Designing a minibinder against a pyridoxamine 5'-phosphate oxidase family protein

The target was a pyridoxamine 5'-phosphate oxidase family protein.

Target sequence: MKSHPAGATTASSAGSVPGRQMDELGADEALQLLGSAELGRIVFTRHALPAVRPVNHVLDAGDIIVRVQDGSTLAALLATRQGTGVVVAYEADDIDPGEHLGWSVVATGYATAVTDPDEIERYVRLLEPWAVGSASGAIRIRPDLITGFRLREGGP

Starting binder sequence: EFERRRSRGDRFNALIRSEDGDTIGLRYKRRGDENRLLVNLPDFSLLVLDLPSKPTEEQLQRIVDAVAEALRQ

Computed backbone of the complex, before any changes:
């Protein structure tokens, strides 16, 4: 007796590996997973080219908060766009290559500089500094779109 | 030549389902004598708790349930 997923639309090599299943995450769960992670990657455009930087973050009031060093490329970009922000993507994941389990989340939205001194102080204390002695600021990313998937152990 | 600062054993994250069925993301970080738990509430506001020690799994569940109940009031 044979069984084969009827949903395969390509050479039957797409979608999943044996014993592994990928489920699409709902927006609220994706955001909670992102908030539970400490590290992510911010993706932005610099001089017409994609740039990717690993950063630490927290989630607060539905916004992704990232600590940046003064003089970093991203801080400089936002300084020229004060008030308007730039569109970025933010990715976080926790996938165990040995267990083949985990999740990945991508948020897309506008990044703006945090300007309230009290908010900056609070966020800087919550996020570890990247380098000793550097002055630091914070960036707020509002997730206008958030998507993600979960890798879990599949059926037979 | 210098030993590296110890890492990763002083932190973890988790996703815990509350008694009410909400999924709650949290992460724990220890820095020196500080034991800090960051909890993203069901409305995604951020609750920061300073704990006397690293929480056990049972303590984490109790915290999540208490926070979820408090939001209903």
């Amino acid at each position: 007796m044979k069984s084969h997923p009827a949903g395969a639309t390509t050479a039957s090599s797409a979608g999943s590996v044996p014993g592994r299943q990928m489920d699409e995450l709902g927006a609220d769960e994706a955001l909670q997973l992102l908030g539970s992670a400490e590290l992510g990657r911010i993706v932005f455009t610099r001089h017409a080219l994609p740039a990717v930087r690993p950063v630490n973050h927290v989630l607060d009031a539905g916004d992704i908060i990232v600590r940046v060093q003064d003089g970093s490329t991203l801080a400089a970009l936002l300084a020229t766009r004060q008030g308007t922000g730039v569109v970025v993507a933010y990715e976080a994941d926790d996938i165990d290559p040995g267990e083949h389990l985990g999740w990945s989340v991508v948020a897309t939205g506008y990044a703006t500089a945090v300007t309230d001194p009290d908010e900056i102080e609070r966020y800087v204390r919550l996020l570890e500094p990247w380098a000793v002695g550097s002055a630091s600021g914070a960036i707020r990313i509002r997730p206008d779109l958030i998507t993600g998937f979960r890798l879990r152990e599949g059926g037979p | 030549e210098f030993e590296r600062r110890r890492s990763r054993g002083d932190r973890f994250n988790a996703l815990i389902r509350s008694e009410d069925g909400d999924t709650i993301g949290l992460r724990y970080k220890r820095r020196g004598d500080e034991n800090r738990l960051l909890v993203n509430l069901p409305d995604f506001s951020l609750l920061v708790l300073d704990l006397p020690s690293k929480p056990t799994e049972e303590q984490l569940q109790r915290i999540v349930d208490a926070v979820a109940e408090a939001l209903r009031q």

All structures and binding outcomes described here were predicted by computation, and none was measured.

Step 1. The mutation L15→V shortened a side chain on the binder's second strand that lay against Q32 and L33 of a target helix. Introduced into the binder, it gave an improved predicted affinity and was kept in the working design. The valine still met L33 but no longer Q32, and binder R27 gained contact with target V58. The smaller side chain may have let the sheet settle more comfortably against the helix.

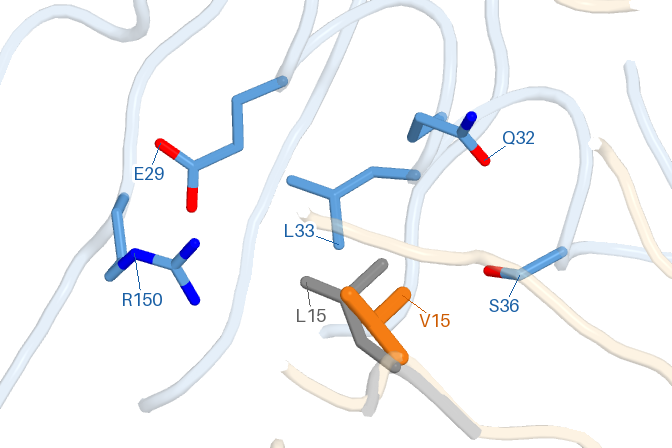
L15→V beside target Q32, L33 and S36, with the old side chain in gray, the new one in orange and target residues in blue. Each close-up shows one of several predicted models, with close polar atoms joined by dashes; only those that persist from model to model count as bonds in the text.

Step 2. R4→Y/T23→I/I24→L changed the binder's first and third strands. R4 had no lasting contact with the target, T23 touched target Q32 and hydrogen-bonded to it through the backbone, and I24 only grazed Q32. For this variant, the predicted strength of binding grew, and all three mutations were carried forward. Y4 lay against target L33, D94 and W103 and hydrogen-bonded to D94, while I23 and L24 behaved like their predecessors. Binder R6 and R8 also reached D94, and V15 met Q32. Tyrosine suits such a mix of nonpolar and acidic neighbors, but no mutation was tested alone, so the credit could not be assigned.

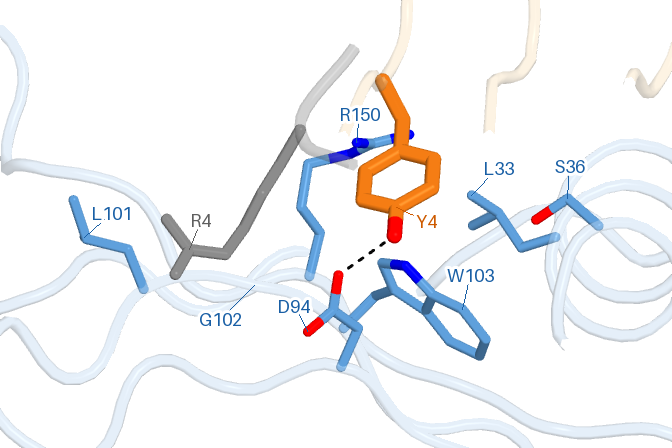
R4→Y among target L33, D94, W103 and neighboring residues.

Step 3. N40→S altered the binder's fourth strand, where asparagine had rested on target L59, hydrogen-bonded to that residue's backbone and used its own backbone to bond to target Q32. The substitution reduced predicted affinity for the target and was dropped. Serine added a hydrogen bond to Q32 but lost L59 altogether, probably because it was too short to reach.

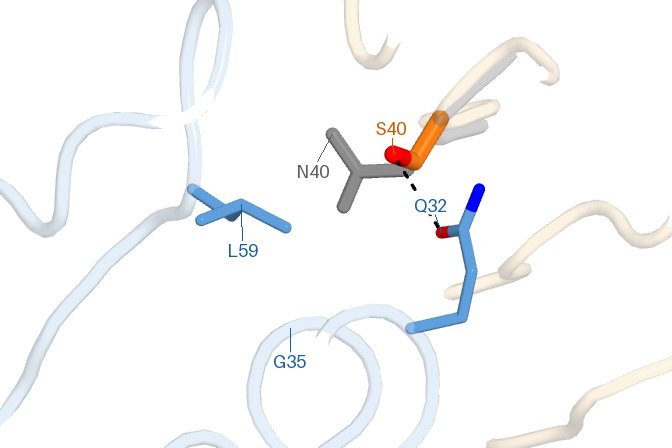
N40→S near target Q32, G35 and L59.

Step 4. G25→S added a side chain on the binder's third strand, where glycine had offered a backbone hydrogen bond to target Q32. The binder bearing it was predicted to engage the target about as tightly as the working design, which stayed unchanged. Serine made a further bond to Q32 and touched target S36, but binder N40 lost its backbone bond to Q32. Gains and losses may have canceled.

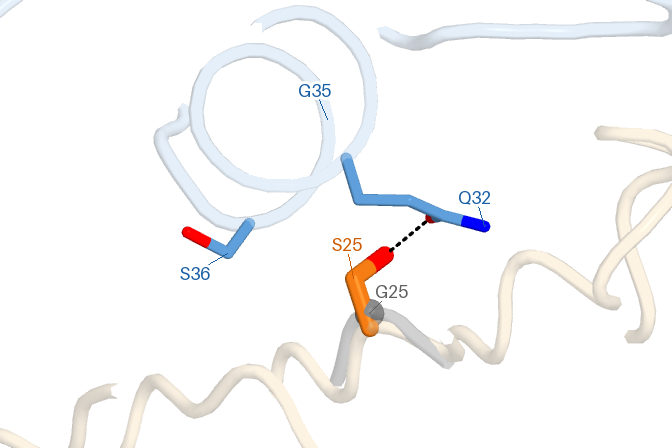
G25→S near target Q32, G35 and S36.

Step 5. F44→R replaced a ring on the binder's fifth strand that had covered target D28, L31, Q32, L59 and G62, while its backbone paired with that of A61. Relative to the working design, the mutation made the modeled interaction weaker, and it was set aside. Arginine kept the backbone pairing and formed a salt bridge with D28, but let go of Q32 and L59. The charge pair apparently could not replace a broad ring on this partly nonpolar surface.

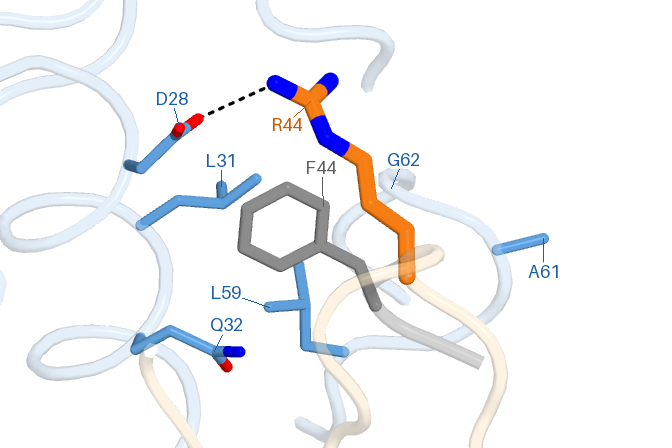
F44→R among target D28, L31, Q32, L59, A61 and G62.

Step 6. V48→I enlarged a residue on the binder's fifth strand that only brushed target L126. Following this mutation, the binder was expected to hold the target about as tightly as before, and valine stayed. Isoleucine made fuller contact with L126, evidently too small a gain to matter.

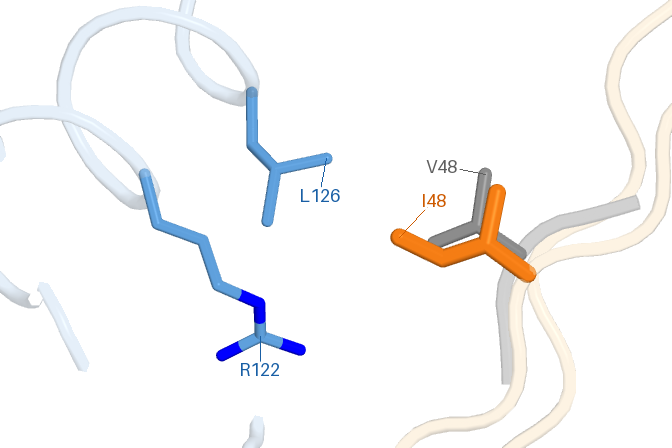
V48→I near target R122 and L126.

Step 7. R6→K exchanged basic residues on the binder's first strand, where arginine had leaned on target D94 and formed a salt bridge with it. Introduced into the binder, it left predicted affinity essentially conserved and was not adopted. Lysine made the same contacts, although binder R8 lost its bridge to D94. Either positive side chain seemed adequate here.

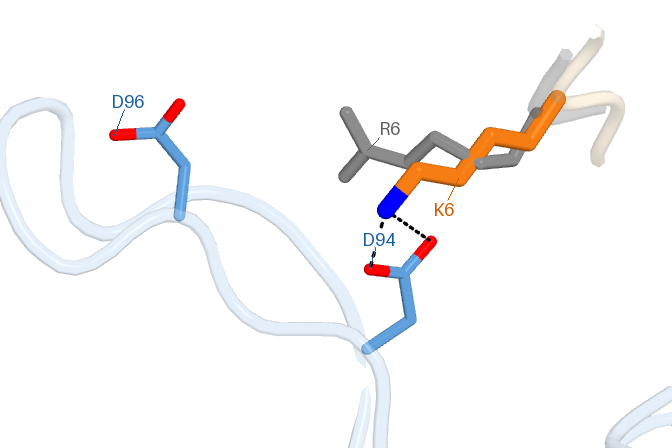
R6→K near target D94 and D96.

Step 8. R31→Q removed a charge from the binder's third strand, where arginine had touched target E128 and formed a salt bridge with it. For this variant, the computed strength of binding persisted, and the working design kept its arginine. Glutamine stayed against E128 and hydrogen-bonded to it, suggesting that a neutral polar partner sufficed at this position.

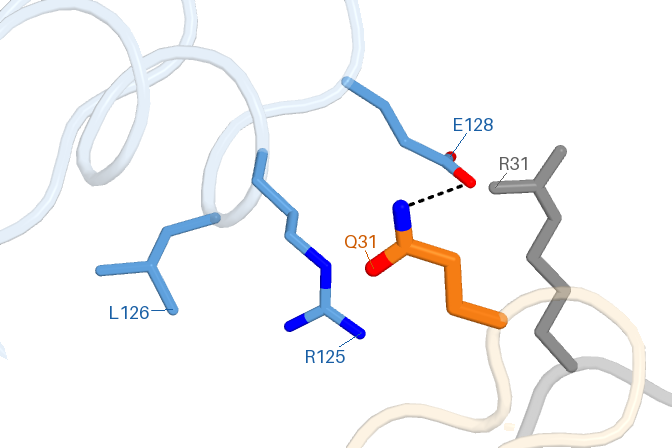
R31→Q near target R125, L126 and E128.

Step 9. Y4→W enlarged the binder ring that sat against target L33, D94 and W103 and hydrogen-bonded to D94. The substitution was roughly neutral with respect to predicted affinity, so tyrosine remained. Tryptophan covered the same residues without the hydrogen bond. Either aromatic coverage mattered more than that bond, or the larger ring made up for its loss.

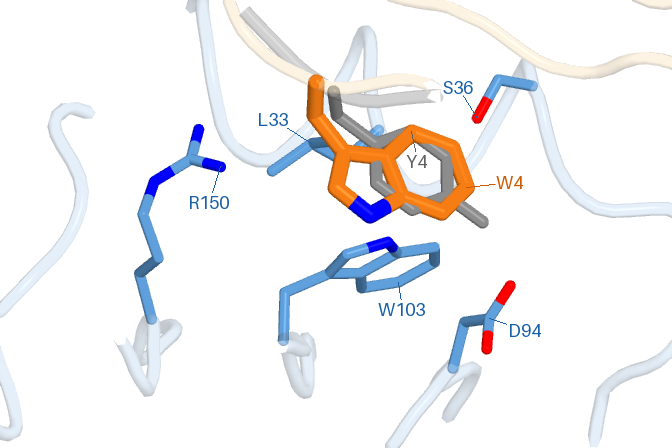
Y4→W among target L33, S36, D94, W103 and R150.

Step 10. N13→G removed a side chain from the binder's second strand that had touched target S36 and hydrogen-bonded to its backbone and to target E38. The binder bearing it was predicted to engage the target about as tightly as the working design, and it was not kept. Glycine scarcely reached S36, though binder R27 now rested there. The asparagine's bonds may have been worth little more than bonds to water.

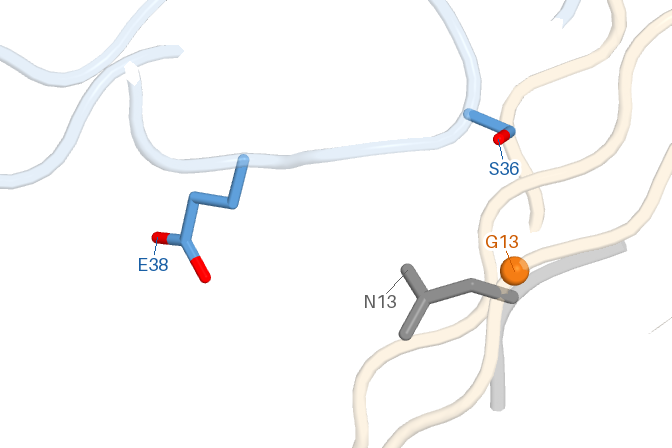
N13→G near target S36 and E38.

Step 11. K29→N/L38→I/N40→S changed the binder's third and fourth strands. K29 had formed a salt bridge with target E128, L38 had skimmed target V58, and N40 had held target L59 and Q32. Relative to the working design, the combination made the predicted interaction far weaker and was discarded. The K29 bridge and the N40 contacts with L59 vanished, leaving S40 bonded to Q32, while N29 and I38 only grazed target E38 and L126, respectively. N40→S alone had cost less, so the other mutations probably added to the damage, in unknown shares.

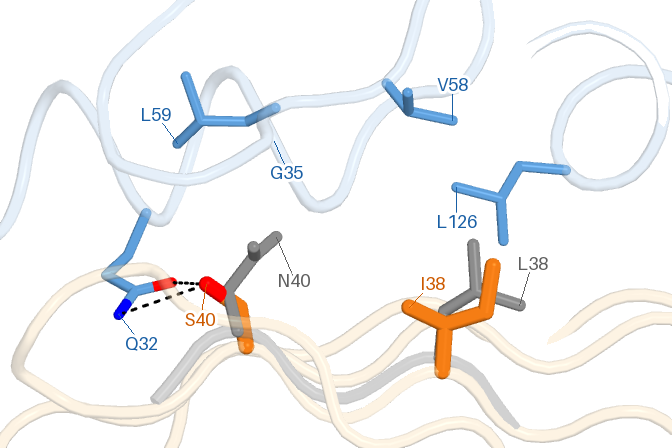
N40→S and L38→I near target Q32, G35, V58, L59 and L126.

Step 12. A14→N/R31→M/F44→P altered three binder strands. A14 had been in faint contact with target S36, R31 had paired with target E128, and F44 had covered the patch around target L31 and L59 while pairing with the A61 backbone. Following these mutations, the binder was expected to bind far less tightly, and they were dropped. The complex could not be modeled reliably, so the new contacts were unknown. Proline lacks a backbone NH and disrupts strands, making F44→P a plausible but unproven cause.

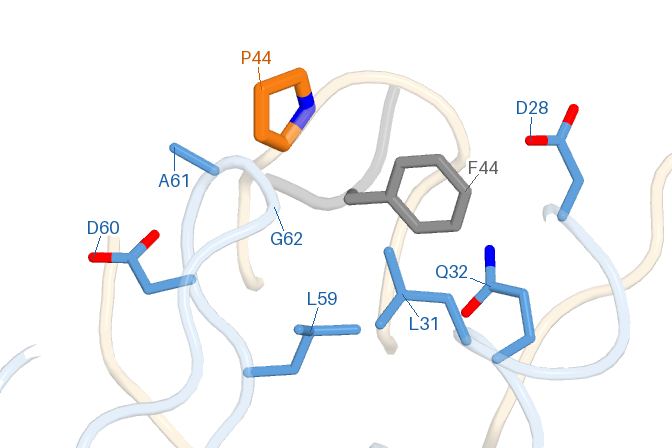
F44→P, laid onto the earlier design's pose, near target D28, L31, Q32, L59 and A61.

Step 13. N40→Y put an aromatic ring where the binder's asparagine had bonded to target Q32 and L59 and rested on L59. Introduced into the binder, it compromised predicted affinity and was rejected. Tyrosine preserved those contacts and added target G35, but binder F44 lost target L59 and binder L46 lost target D60. The ring probably crowded its neighbors. With serine also disfavored, this position seemed to need an intermediate size.

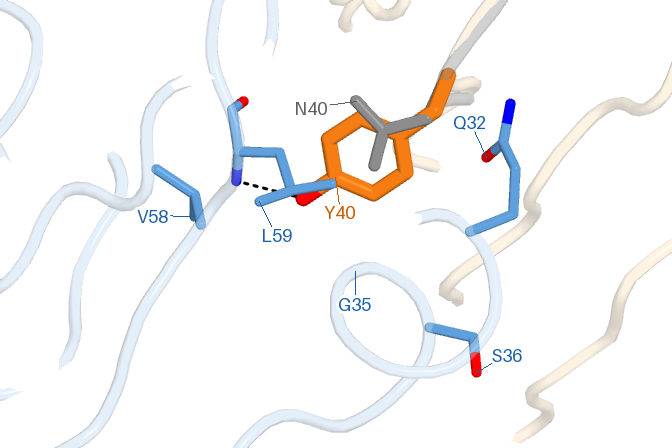
N40→Y near target Q32, G35, V58 and L59.

Step 14. L46→W enlarged a residue on the binder's fifth strand that lay against target D60. For this variant, the predicted strength of binding shrank sharply, and leucine was retained. Tryptophan still touched D60, and binder N40 lost its backbone bond to target Q32. That modest change hardly explained so large a drop, though the bulky ring may have strained the fit.

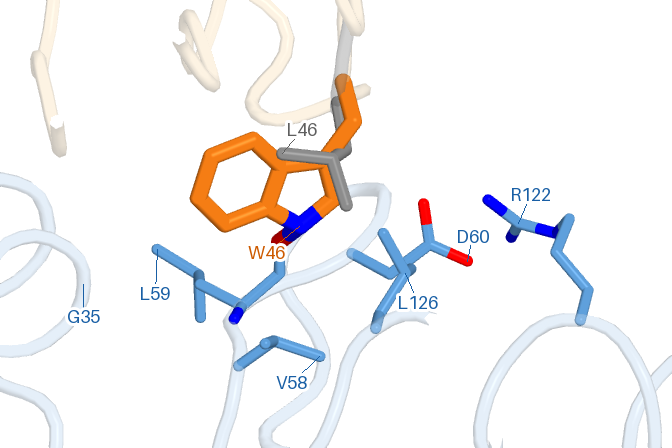
L46→W near target V58, L59, D60 and L126.

Step 15. K29→R replaced the lysine on the binder's third strand that formed a salt bridge with target E128. The substitution enhanced predicted affinity and joined the working design. Arginine made the same bridge, so the contacts did not account for the gain. Its longer reach and flat guanidinium group may have met the carboxylate with better geometry.

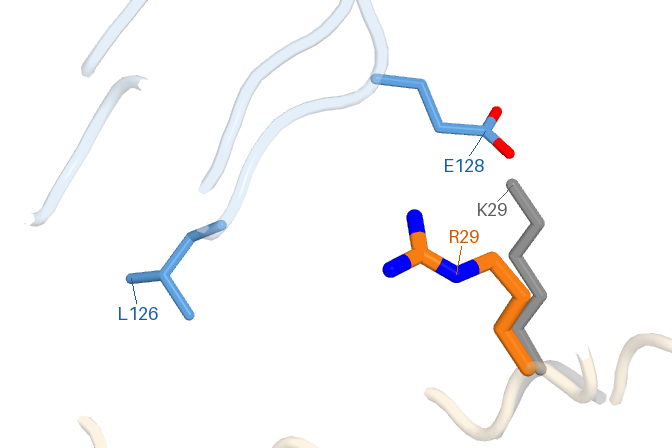
K29→R near target L126 and E128.

Step 16. F44→R was tested on the updated working design, in which the binder's phenylalanine covered target D28, L31, Q32 and L59 and paired with the A61 backbone. The binder bearing it was predicted to engage the target less tightly, and it was again set aside. Arginine bridged to D28 and added a backbone bond to target G62, but gave up Q32 and L59. The repeated result supported a preference for the ring.

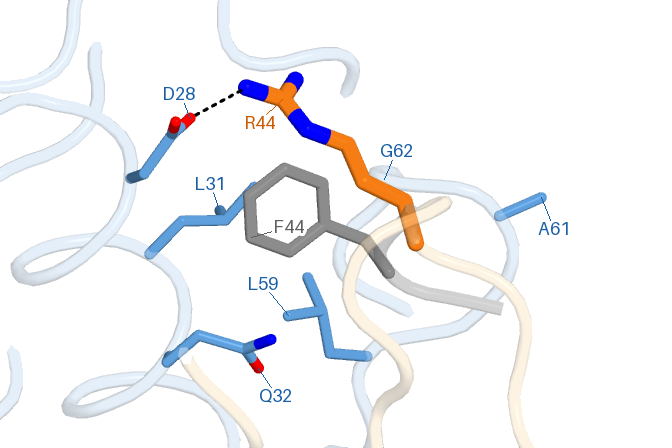
F44→R among target D28, L31, Q32, L59, A61 and G62.

Step 17. L46→K introduced a positive charge where the binder's leucine had rested on target V58 and D60. Relative to the working design, it made the computed interaction far weaker and was discarded. Lysine formed no salt bridge with D60, instead touching target L126 and bonding to the target L59 backbone, which binder N40 no longer did. It may have displaced the asparagine as a donor. Together with step 14, this suggested a snug site for a compact nonpolar residue.

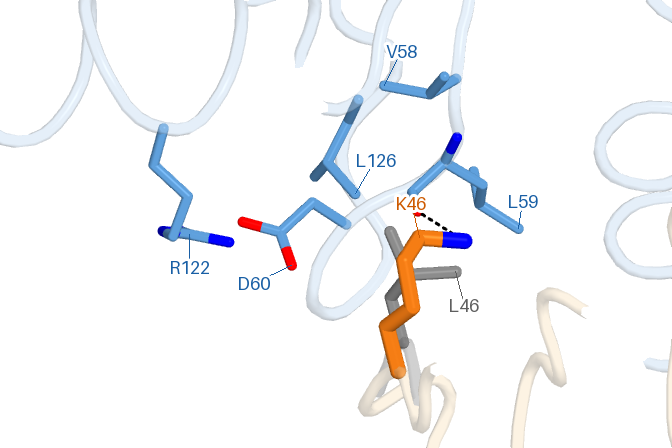
L46→K near target V58, L59, D60, R122 and L126.

Step 18. A14→H/L38→F/P42→E changed two binder strands and a loop, at residues that only skimmed target S36, V58 and Q32, respectively. Following these mutations, the binder was expected to bind far less tightly, and none was kept. H14 and E42 remained marginal, F38 made no lasting contact, and binder N13 and R27 lost hydrogen bonds to target E38 and G35, respectively. The binder's own fold may have been disturbed, but no single mutation could be blamed.

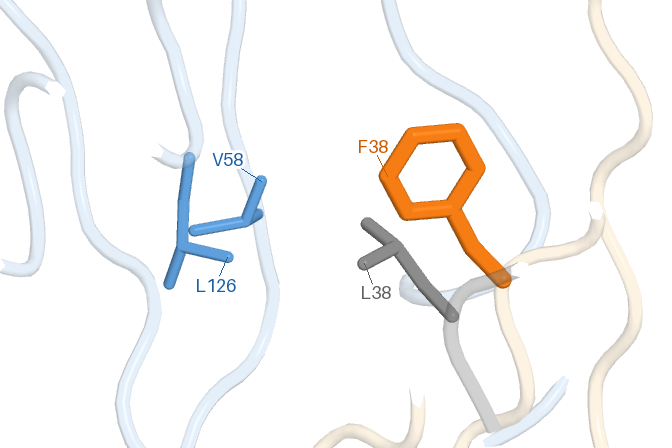
L38→F near target V58 and L126.

Step 19. L24→Y enlarged a residue on the binder's third strand that only brushed target Q32. Introduced into the binder, it severely compromised predicted affinity and was rejected. Tyrosine was just as marginal at the interface, yet binder R6 and R8 lost salt bridges to target D96 and D94, and N13 lost its bond to target E38, despite some new packing elsewhere. Since isoleucine and leucine had both been accommodated, the larger ring may have distorted the binder's internal packing.

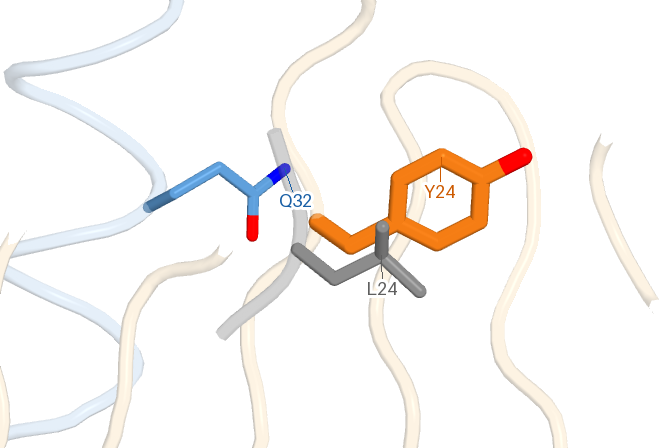
L24→Y near target Q32.

The best design was the one from step 15, carrying R4→Y/L15→V/T23→I/I24→L/K29→R. It was predicted to bind far better than the starting binder, and its interface was modeled with confidence.

Final binder sequence: EFEYRRSRGDRFNAVIRSEDGDILGLRYRRRGDENRLLVNLPDFSLLVLDLPSKPTEEQLQRIVDAVAEALRQ

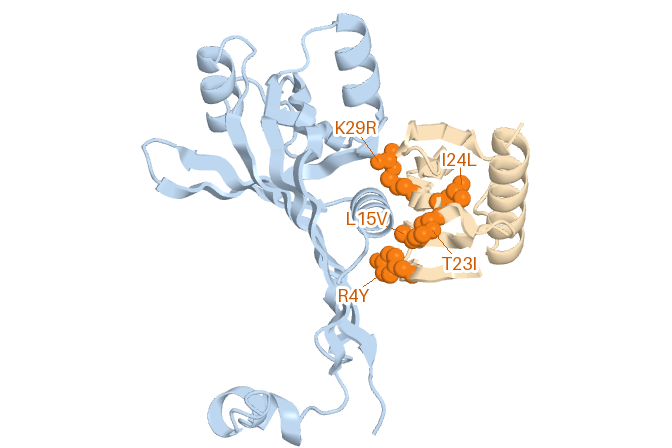
The final complex, with the target in pale blue, the binder in pale orange and the side chains that differ from the start as orange spheres.

The predictions favored a sheet laid against the target helix around Q32 and the stretch from H57 to A61. Binder I23, G25 and L41 made backbone hydrogen bonds to Q32, while R27 bonded to the target backbone at G35, A37 and H57. The clearest side-chain preferences were for phenylalanine at binder position 44, over target L31, Q32 and L59; asparagine at 40, bonded to the L59 backbone; and leucine at 46, against V58 and D60. Valine was favored over leucine at 15, beside target L33, and either tyrosine or tryptophan served at 4, against L33, D94 and W103.

Around this center, the modeled binder met acidic target residues with positive side chains: R6 and R8 at D94, R6 also at D96, R11 at E38 and E128, and R29 and R31 at E128. Arginine was preferred to lysine at 29, whereas binder positions 6, 13, 25, 31 and 48 tolerated the alternatives tested singly. The predictions argued against arginine and probably proline at 44, a much smaller or larger residue at 40, bulk or positive charge at 46, and tyrosine at 24, even though that position hardly met the target.